Researcher: The target is the copper chaperone CopZ from the Bacteroidota/Chlorobiota group: MLTIIKSEKRVQVWVFKTNIRFKKDLLLIAPLLNRTSAILNWNVDRGDVDKVLRIESLHLQAQQIIDLVQQAGYHCEELPD

The starting antibody Fv, with heavy (H:) and light (L:) chains each numbered sequentially, is: VH: QVQLQESGAEVMKPGASVKISCKATGYDFLIYATEWMKQRPGGGLEYIGEIKLYNLRTYYNEKFKGKATFTADTSSNTAYMQLSSLTSEDSAVYYCARKLSVIDYWGQGTTLTVSS VL: DIELTQSPATLSVTPGDSVSLSCRASQSIGIYLHWYQQKSHEPPRLLIKYISTLESGIPSRFSGSGSGTDFTLSINSVETEDFGMYFCGQLYTKLITFGGGTKLEIK

A model of the two together, with the target as the first chain:
Amino acid sequence: MLTIIKSEKRVQVWVFKTNIRFKKDLLLIAPLLNRTSAILNWNVDRGDVDKVLRIESLHLQAQQIIDLVQQAGYHCEELPD
Amino acid sequence: QVQLQESGAEVMKPGASVKISCKATGYDFLIYATEWMKQRPGGGLEYIGEIKLYNLRTYYNEKFKGKATFTADTSSNTAYMQLSSLTSEDSAVYYCARKLSVIDYWGQGTTLTVSS
Amino acid sequence: DIELTQSPATLSVTPGDSVSLSCRASQSIGIYLHWYQQKSHEPPRLLIKYISTLESGIPSRFSGSGSGTDFTLSINSVETEDFGMYFCGQLYTKLITFGGGTKLEIK
Repeated sequence: MLTIIKSEKRVQVWVFKTNIRFKKDLLLIAPLLNRTSAILNWNVDRGDVDKVLRIESLHLQAQQIIDLVQQAGYHCEELPD
Repeated sequence: QVQLQESGAEVMKPGASVKISCKATGYDFLIYATEWMKQRPGGGLEYIGEIKLYNLRTYYNEKFKGKATFTADTSSNTAYMQLSSLTSEDSAVYYCARKLSVIDYWGQGTTLTVSS
Repeated sequence: DIELTQSPATLSVTPGDSVSLSCRASQSIGIYLHWYQQKSHEPPRLLIKYISTLESGIPSRFSGSGSGTDFTLSINSVETEDFGMYFCGQLYTKLITFGGGTKLEIK
């Protein structure tokens, strides 16, 4: 019998400047972010001049998230805290 | 270097159960989901389901509910798939693979033969 | 379930030929179409992700195109190492599905 051991949860919050601007952009990016393992929650503030993408994740690093967003065809750079 | 090492080939009788292992090395096991696929002779690939390692939640293709069960041991970076009540229809190659957002690395496959 | 229909089932070509393989989805899947190569007695290998992005280490003679429901894998000047099976796969929904495959074989 294998023992299933849950890892300690350390939720991180990342924020990025993007060009996710229109509803069509959200419709494109949403399946990617919703289906990415270890992304727990996300939103985009399209009212912000920087179109801020906020990601709640477990274990993911900022560059991994940047790579995913760029793969979908959008600009993504980490915002300083 | 990313590697998924599956357990060796199995020859089983109808009605038995088998457990296939998939040991992950070279990546953070908790970040990636582990996916399972079936490939019968003739070549078609069929998705069985996944286990998310950070919370151990599972998803099964409806076709495989009651047939396949996923577990994992995070201390040894190993995912498992148990197939129950084997029939000749279960004879296939079974793959594990990892997925962050795309399936990018596959195990070598485990050949299962179910014969009387 | 999203059905992926690949055509043709078999392509017989001479090394140096250029070829295109088709994958058609039963509904729109956005950019979430990926291509895999499977050589005899090997696991599948990711070639192209998100319609057109080559996976690291994949030769530039491979390219992908398409949108929505119609997708194409192209191989410019086929080499002998390219013979094998090619599958498309969609990861748009939780229920991942694959095409039936195209066998690329020597003429």

Modeller: All structures and binding changes here are computed predictions, not laboratory measurements.

Researcher: What happens with H:Leu100Arg and L:Tyr32Arg together?

Modeller: The calculation strongly disfavors them. In the starting design, H:Leu100 rests against the target's Thr36, Ser37 and Leu60, while L:Tyr32 lies on its Pro31 and Leu32 and hydrogen-bonds to its backbone. The variant has no reliable placement. Charges may be hard to bury beside these leucines, but either replacement could be responsible.

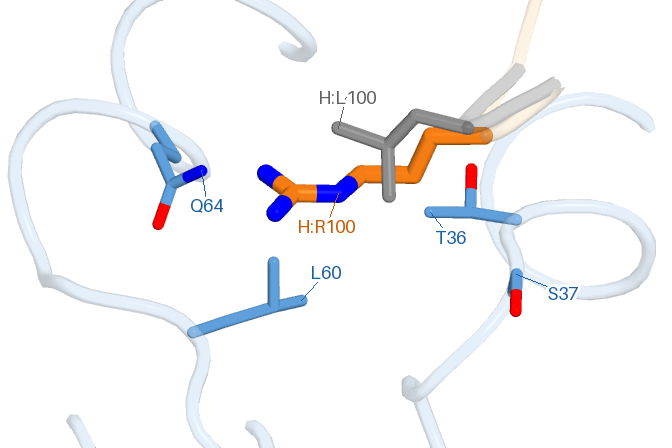
H:Leu100Arg, laid onto the earlier pose near Thr36, Ser37, Leu60 and Gln64, with the old side chain gray, the new one orange and target residues blue. Each close-up shows one of several predicted models, with close polar atoms joined by dashes; the text counts only contacts that most of the models share.

Researcher: What about L:Gly30Phe, in CDR-L1?

Modeller: It is favored and becomes the baseline. Glycine has no side chain and makes no lasting contact, whereas the phenylalanine ring reaches Leu28 on a target helix. Covering that nonpolar surface probably explains the gain.

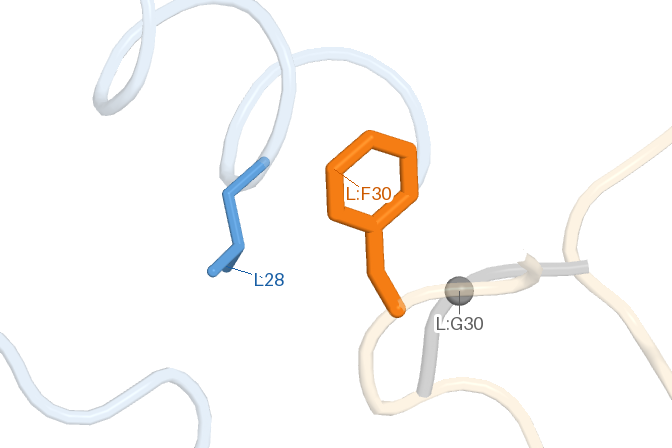
L:Gly30Phe beside the target's Leu28.

Researcher: And L:Leu91Asn, in CDR-L3?

Modeller: The calculation is indifferent, so the baseline stays. Both side chains only graze the target's Arg35. H:Lys99 loses its hydrogen bond to the Arg35 backbone at no evident cost.

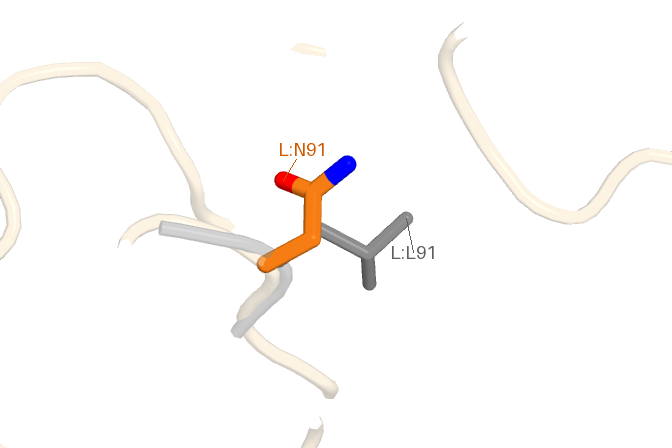
L:Leu91Asn, with no target residue close enough to be drawn.

Researcher: How do H:Ala33Gln, H:Asn55Met and L:Tyr50Val fare?

Modeller: They are heavily disfavored, and the model cannot settle on a pose. In the baseline, the H:Ala33 backbone hydrogen-bonds to the target's Ser37, L:Tyr50 lies against Leu32 and Gln71, and H:Asn55 has no stable contact. Glutamine might crowd the Ser37 loop, or valine might fall short of the helices, but this variant cannot separate the causes.

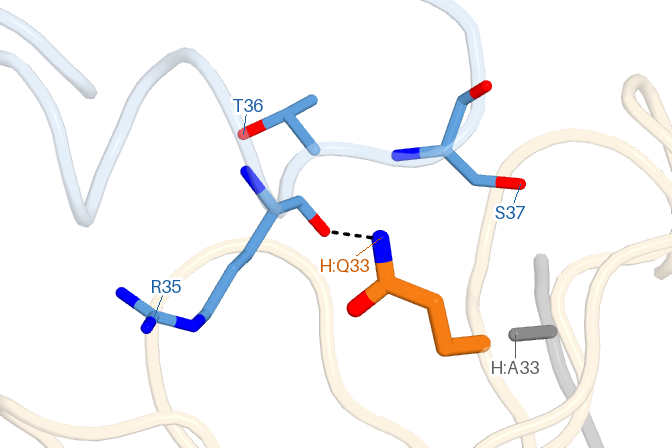
H:Ala33Gln near the target's Arg35, Thr36 and Ser37.

Researcher: Suppose we combine L:Tyr32Val with L:Lys94Glu.

Modeller: The pair is favored, and both carry forward. Valine gives up the tyrosine's hydrogen bonds and packing, merely brushing the target's Leu32. Its neighbors gain, though: L:Phe30 reaches Ala72, L:Ile31 meets Gln71, and L:Tyr92 hydrogen-bonds to the Leu28 backbone. The smaller residue may let these loops settle differently. Glutamate could also suit the positive Arg35 better than lysine, although both are only marginally in contact. Neither replacement can take sole credit.

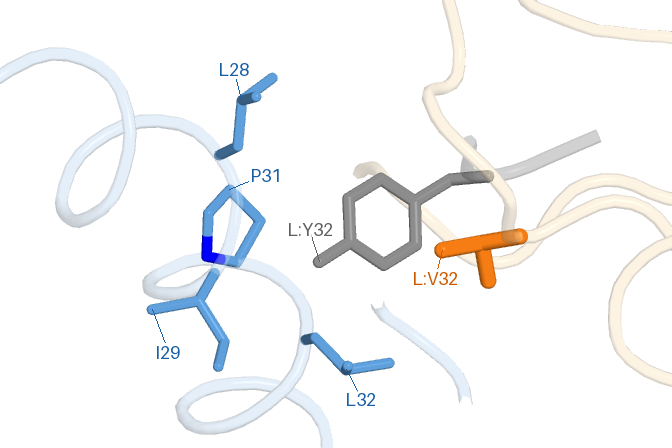
L:Tyr32Val beside the target's Leu28, Ile29, Pro31 and Leu32.

Researcher: What do H:Tyr54His and L:Tyr92Ala do?

Modeller: The calculation disfavors them. Histidine keeps the CDR-H2 contacts with the target's Leu40 and Leu58, but alanine loses the hydrogen bond to Leu28 and hardly reaches Pro31. New contacts elsewhere, including L:Phe30 and L:Ile31 on Leu32, do not compensate. The missing ring over Pro31 is a plausible cause, as is a more polar ring against the leucines.

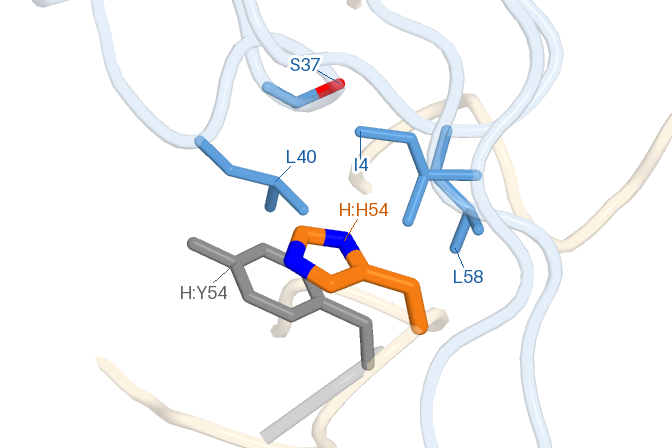
H:Tyr54His near the target's Ile4, Ser37, Leu40 and Leu58.

Researcher: And H:Tyr54Val with L:Leu91Asp?

Modeller: This variant is disfavored, even though the aspartate turns a glancing contact into a salt bridge with the target's Arg35. H:Lys99 now sits close to that arginine, like charge against like, and L:Tyr92 loses its bond to Leu28. Valine still touches Leu40 and Leu58 but offers less surface than a ring. Any of these might offset the salt bridge.

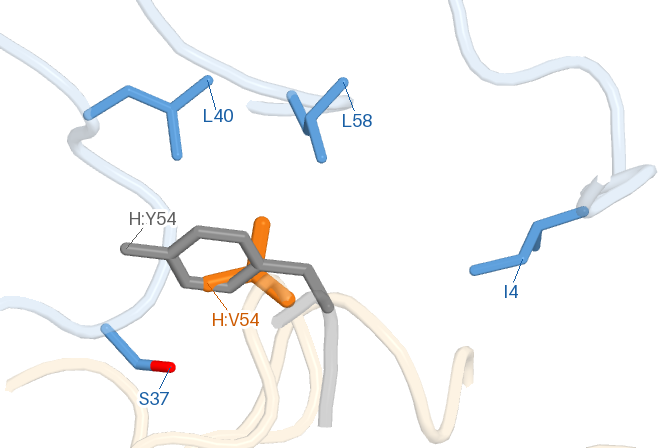
H:Tyr54Val near the target's Ile4, Ser37, Leu40 and Leu58.

Researcher: What comes of H:Leu100Phe, L:Thr53Tyr and L:Tyr92Phe?

Modeller: The set is disfavored. H:Phe100 keeps the backbone bond to the target's Ser37 and the contact with Leu60, while trading Ala38 for Thr36, Ser37 and Gln64. L:Tyr53 packs against Gln71 where threonine hydrogen-bonds to it, and L:Ile31 loses that residue. L:Phe92 stays on Pro31 and gains a backbone bond to Arg35, but has no hydroxyl for Leu28. Losing these side-chain hydrogen bonds may outweigh the added packing.

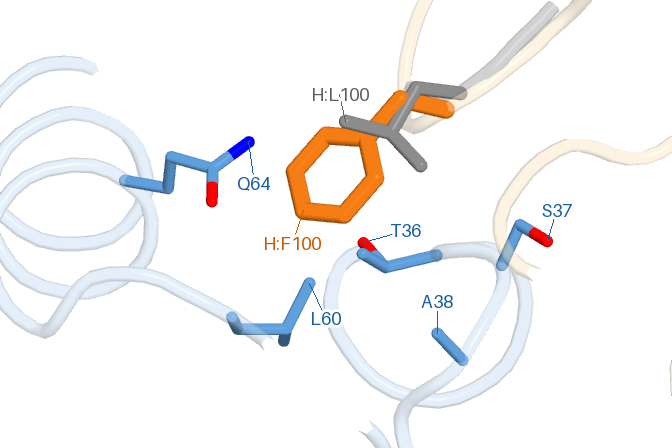
H:Leu100Phe among the target's Thr36, Ser37, Ala38, Leu60 and Gln64.

Researcher: How about H:Leu53Pro, H:Tyr54Phe and L:Tyr92Trp?

Modeller: The calculation favors this variant, making it the baseline. H:Phe54 keeps the target's Leu40 and Leu58 and adds Ser37, which H:Lys52 and the H:Lys99 backbone also engage. L:Trp92 exchanges the hydrogen bond to Leu28 for packing across both Leu28 and Pro31, and its backbone bonds to Arg35. Position H:53 stays off the interface, though proline could stiffen its loop. Some contacts lapse, including L:Tyr50 on Leu32. Well-matched nonpolar rings are a reasonable explanation, but the replacements share the credit.

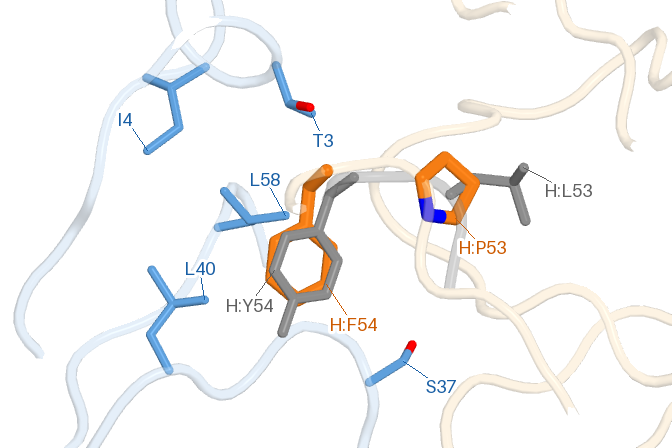
H:Tyr54Phe and H:Leu53Pro near the target's Thr3, Ile4, Ser37, Leu40 and Leu58.

Researcher: What does H:Leu100Ala do alone?

Modeller: It is strongly disfavored. The backbone hydrogen bond to the target's Ser37 survives, but the packing on Thr36, Ala38 and Leu60 disappears. This single replacement suggests that the leucine side chain anchors CDR-H3, and that the backbone bond cannot do so alone.

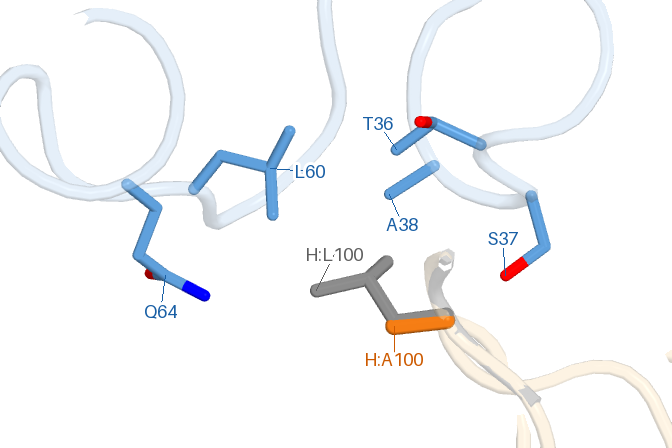
H:Leu100Ala among the target's Thr36, Ser37, Ala38, Leu60 and Gln64.

Researcher: And H:Ile31Trp with H:Pro53Glu?

Modeller: They are disfavored by a wide margin. The H:Ile31 backbone hydrogen-bonds to the target's Ser37; with tryptophan that bond goes and the ring lies on His59. H:Lys52 also leaves Ser37. Glutamate, like proline, makes no lasting contact. The bulky ring or the loss of proline may disturb the loops around Ser37.

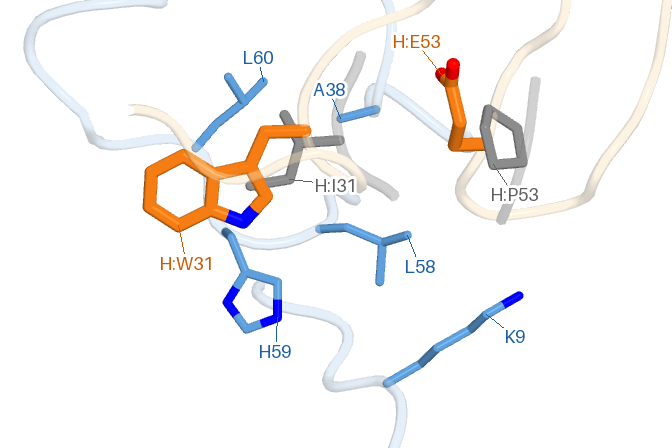
H:Ile31Trp and H:Pro53Glu near the target's Lys9, Ala38, Leu58, His59 and Leu60.

Researcher: What about H:Ser101Thr, in CDR-H3?

Modeller: It is neither favored nor disfavored, and is not kept. Serine skims the target's Arg35, Thr36 and Leu68, while threonine, with its extra methyl, packs on Thr36 and Leu68. L:Tyr50 reaches Leu68 too. The contacts do not explain why this brings no gain.

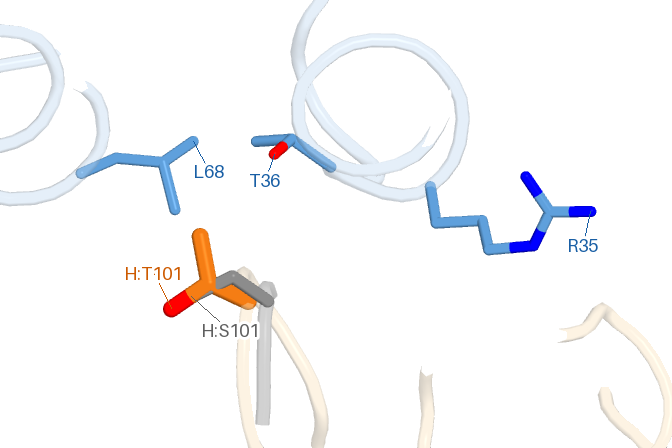
H:Ser101Thr beside the target's Arg35, Thr36 and Leu68.

Researcher: Suppose H:Ser101Thr comes with L:Val32Tyr and L:Thr53Glu.

Modeller: The calculation strongly disfavors that combination. Threonine packs as before and is neutral alone, which points toward the light-chain replacements. L:Tyr32 regains the target's Pro31, Leu32 and the Leu28 backbone, while position L:53 only grazes Gln71 either way. H:Lys99 loses its bond to Arg35, but L:Leu91Asn loses that harmlessly. Tyrosine might crowd L:Phe30 and L:Trp92, or the new charge might be unwelcome; the contacts leave it open.

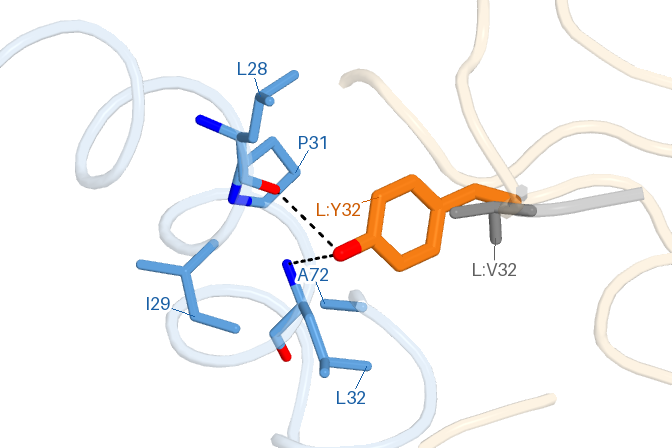
L:Val32Tyr near the target's Leu28, Ile29, Pro31, Leu32 and Ala72.

Researcher: How does L:Leu91Asn fare on this baseline?

Modeller: The calculation shows no real preference. Asparagine now packs against the target's Arg35, which leucine hardly reaches, and H:Phe54 picks up Ser7. H:Lys99 again loses its bond to the Arg35 backbone, so gains and losses may cancel.

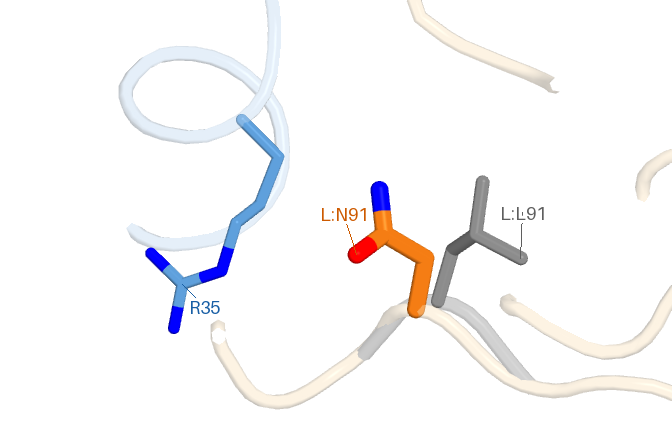
L:Leu91Asn beside the target's Arg35.

Researcher: And H:Ser101Thr with L:Glu55Gln?

Modeller: The result is about level with the baseline. Threonine again firms up contact with the target's Thr36 and Leu68. Position L:55, in CDR-L2, has no stable contact before or after, which may be why removing its charge matters little.

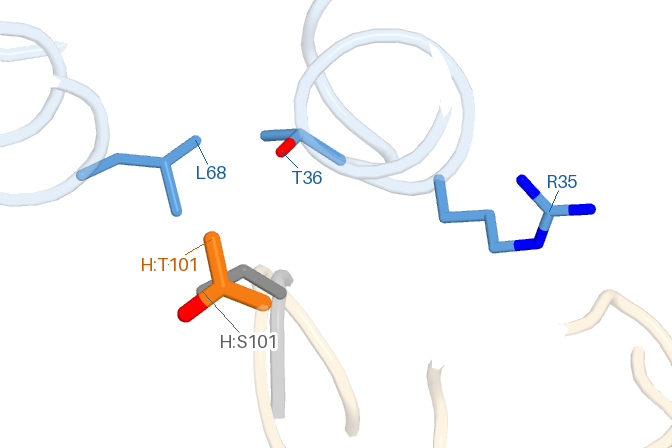
H:Ser101Thr near the target's Arg35, Thr36 and Leu68.

Researcher: What about H:Leu56Lys with L:Leu91Asn?

Modeller: They are neutral in the calculation, so the baseline stands. Neither leucine nor lysine at H:56 engages the target. Asparagine again settles against Arg35 while H:Lys99 loses its bond there, and L:Trp92 adds Leu32 without evident benefit.

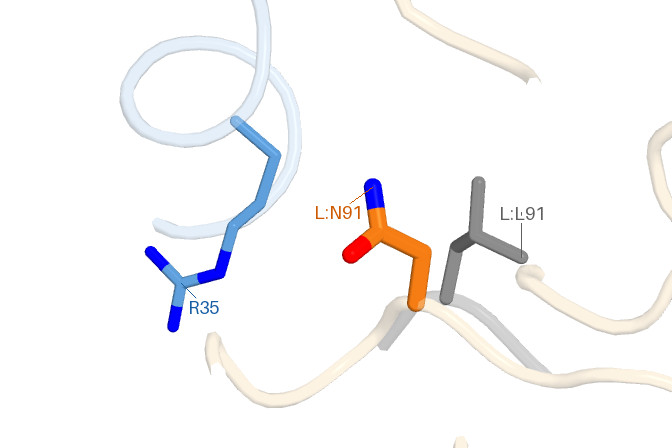
L:Leu91Asn next to the target's Arg35.

Researcher: What if we revert with H:Phe54Tyr, L:Trp92Tyr and L:Glu94Lys?

Modeller: That is disfavored. H:Tyr54 keeps the target's Leu40 and Leu58 but loses Ser37. L:Tyr92 stays on Pro31 and recovers its hydrogen bond to Leu28, at the expense of packing there and of the backbone bond to Arg35. Lysine, like glutamate, only brushes Arg35. This supports the baseline's residues as a group, without ranking them.

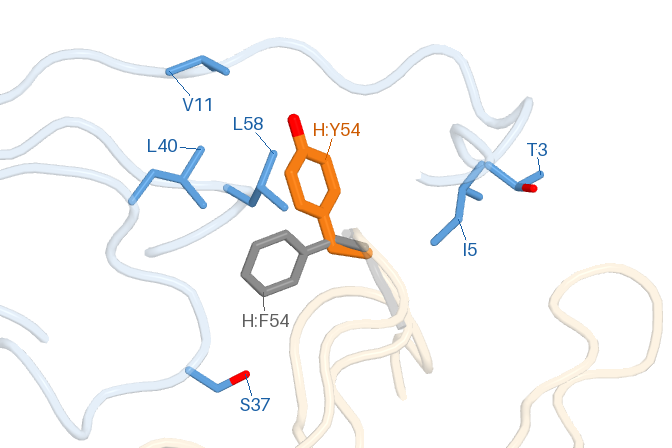
H:Phe54Tyr near the target's Thr3, Ile5, Val11, Ser37, Leu40 and Leu58.

Researcher: And H:Phe54Ala, H:Leu100Tyr and L:Ile31Leu?

Modeller: They are strongly disfavored, with no dependable pose. Alanine removes the ring that covers the target's Ser37, Leu40 and Leu58. Tyrosine brings bulk and a hydroxyl to the site by Thr36, Ala38 and Leu60, and leucine reshapes the side chain that meets Gln71. Disturbing both heavy-chain anchors could explain it, though the effects cannot be separated.

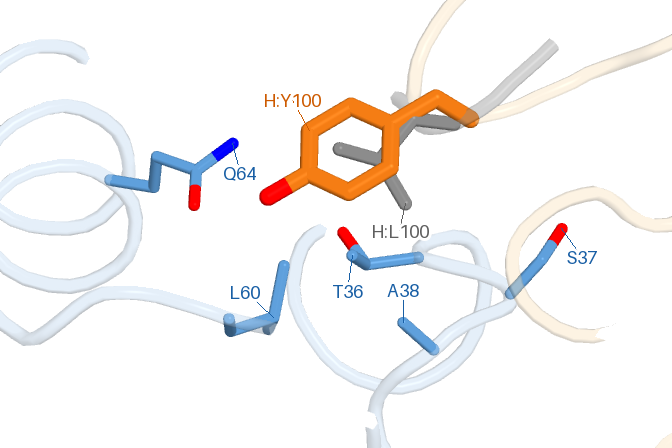
H:Leu100Tyr among the target's Thr36, Ser37, Ala38, Leu60 and Gln64.

Researcher: Which design comes out best overall?

Modeller: The one carrying H:Leu53Pro, H:Tyr54Phe, L:Gly30Phe, L:Tyr32Val, L:Tyr92Trp and L:Lys94Glu. The calculation strongly favors it over the start and is confident of its interface. Its sequence is: VH: QVQLQESGAEVMKPGASVKISCKATGYDFLIYATEWMKQRPGGGLEYIGEIKPFNLRTYYNEKFKGKATFTADTSSNTAYMQLSSLTSEDSAVYYCARKLSVIDYWGQGTTLTVSS VL: DIELTQSPATLSVTPGDSVSLSCRASQSIFIVLHWYQQKSHEPPRLLIKYISTLESGIPSRFSGSGSGTDFTLSINSVETEDFGMYFCGQLWTELITFGGGTKLEIK

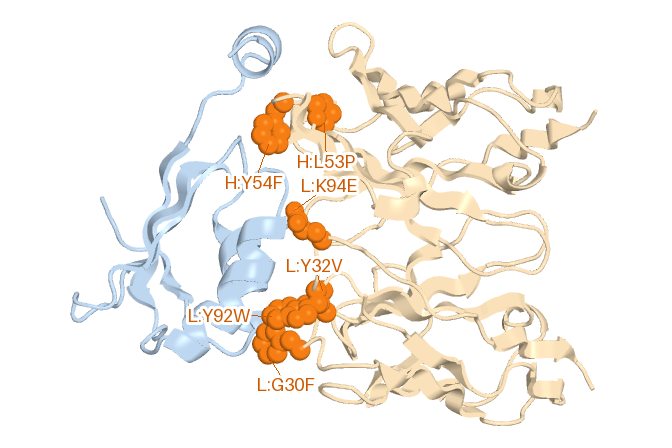
The whole final complex, with the target pale blue, the binder pale orange and side chains that differ from the start as orange spheres.

Researcher: So what does this target want from a binder?

Modeller: The predictions favor a heavy chain that holds the target's Ser37 loop through backbone hydrogen bonds from H:Ile31, H:Ala33, H:Lys99 and H:Leu100. Position H:100 wants a medium-sized hydrophobic side chain against Thr36, Ala38 and Leu60, and H:54 appears to suit a nonpolar ring over Leu40 and Leu58.

On the light chain, they favor aromatics along the target's helices: L:Phe30 on Leu28, Leu32 and Ala72, and L:Trp92 on Leu28 and Pro31, with L:Ile31 and L:Tyr50 against Gln71. The best design pairs these with a small L:Val32 and an acidic L:Glu94. The evidence is cleanest for L:Phe30 and H:Leu100, where single replacements isolate the effect.

Avoid shrinking H:Leu100. Less certainly, avoid charge or aromatic bulk there, larger residues at H:31 and H:33, and small ones at H:54, L:50 and L:92. Extra contacts from H:101, or from L:91 to Arg35, bring no predicted gain in binding.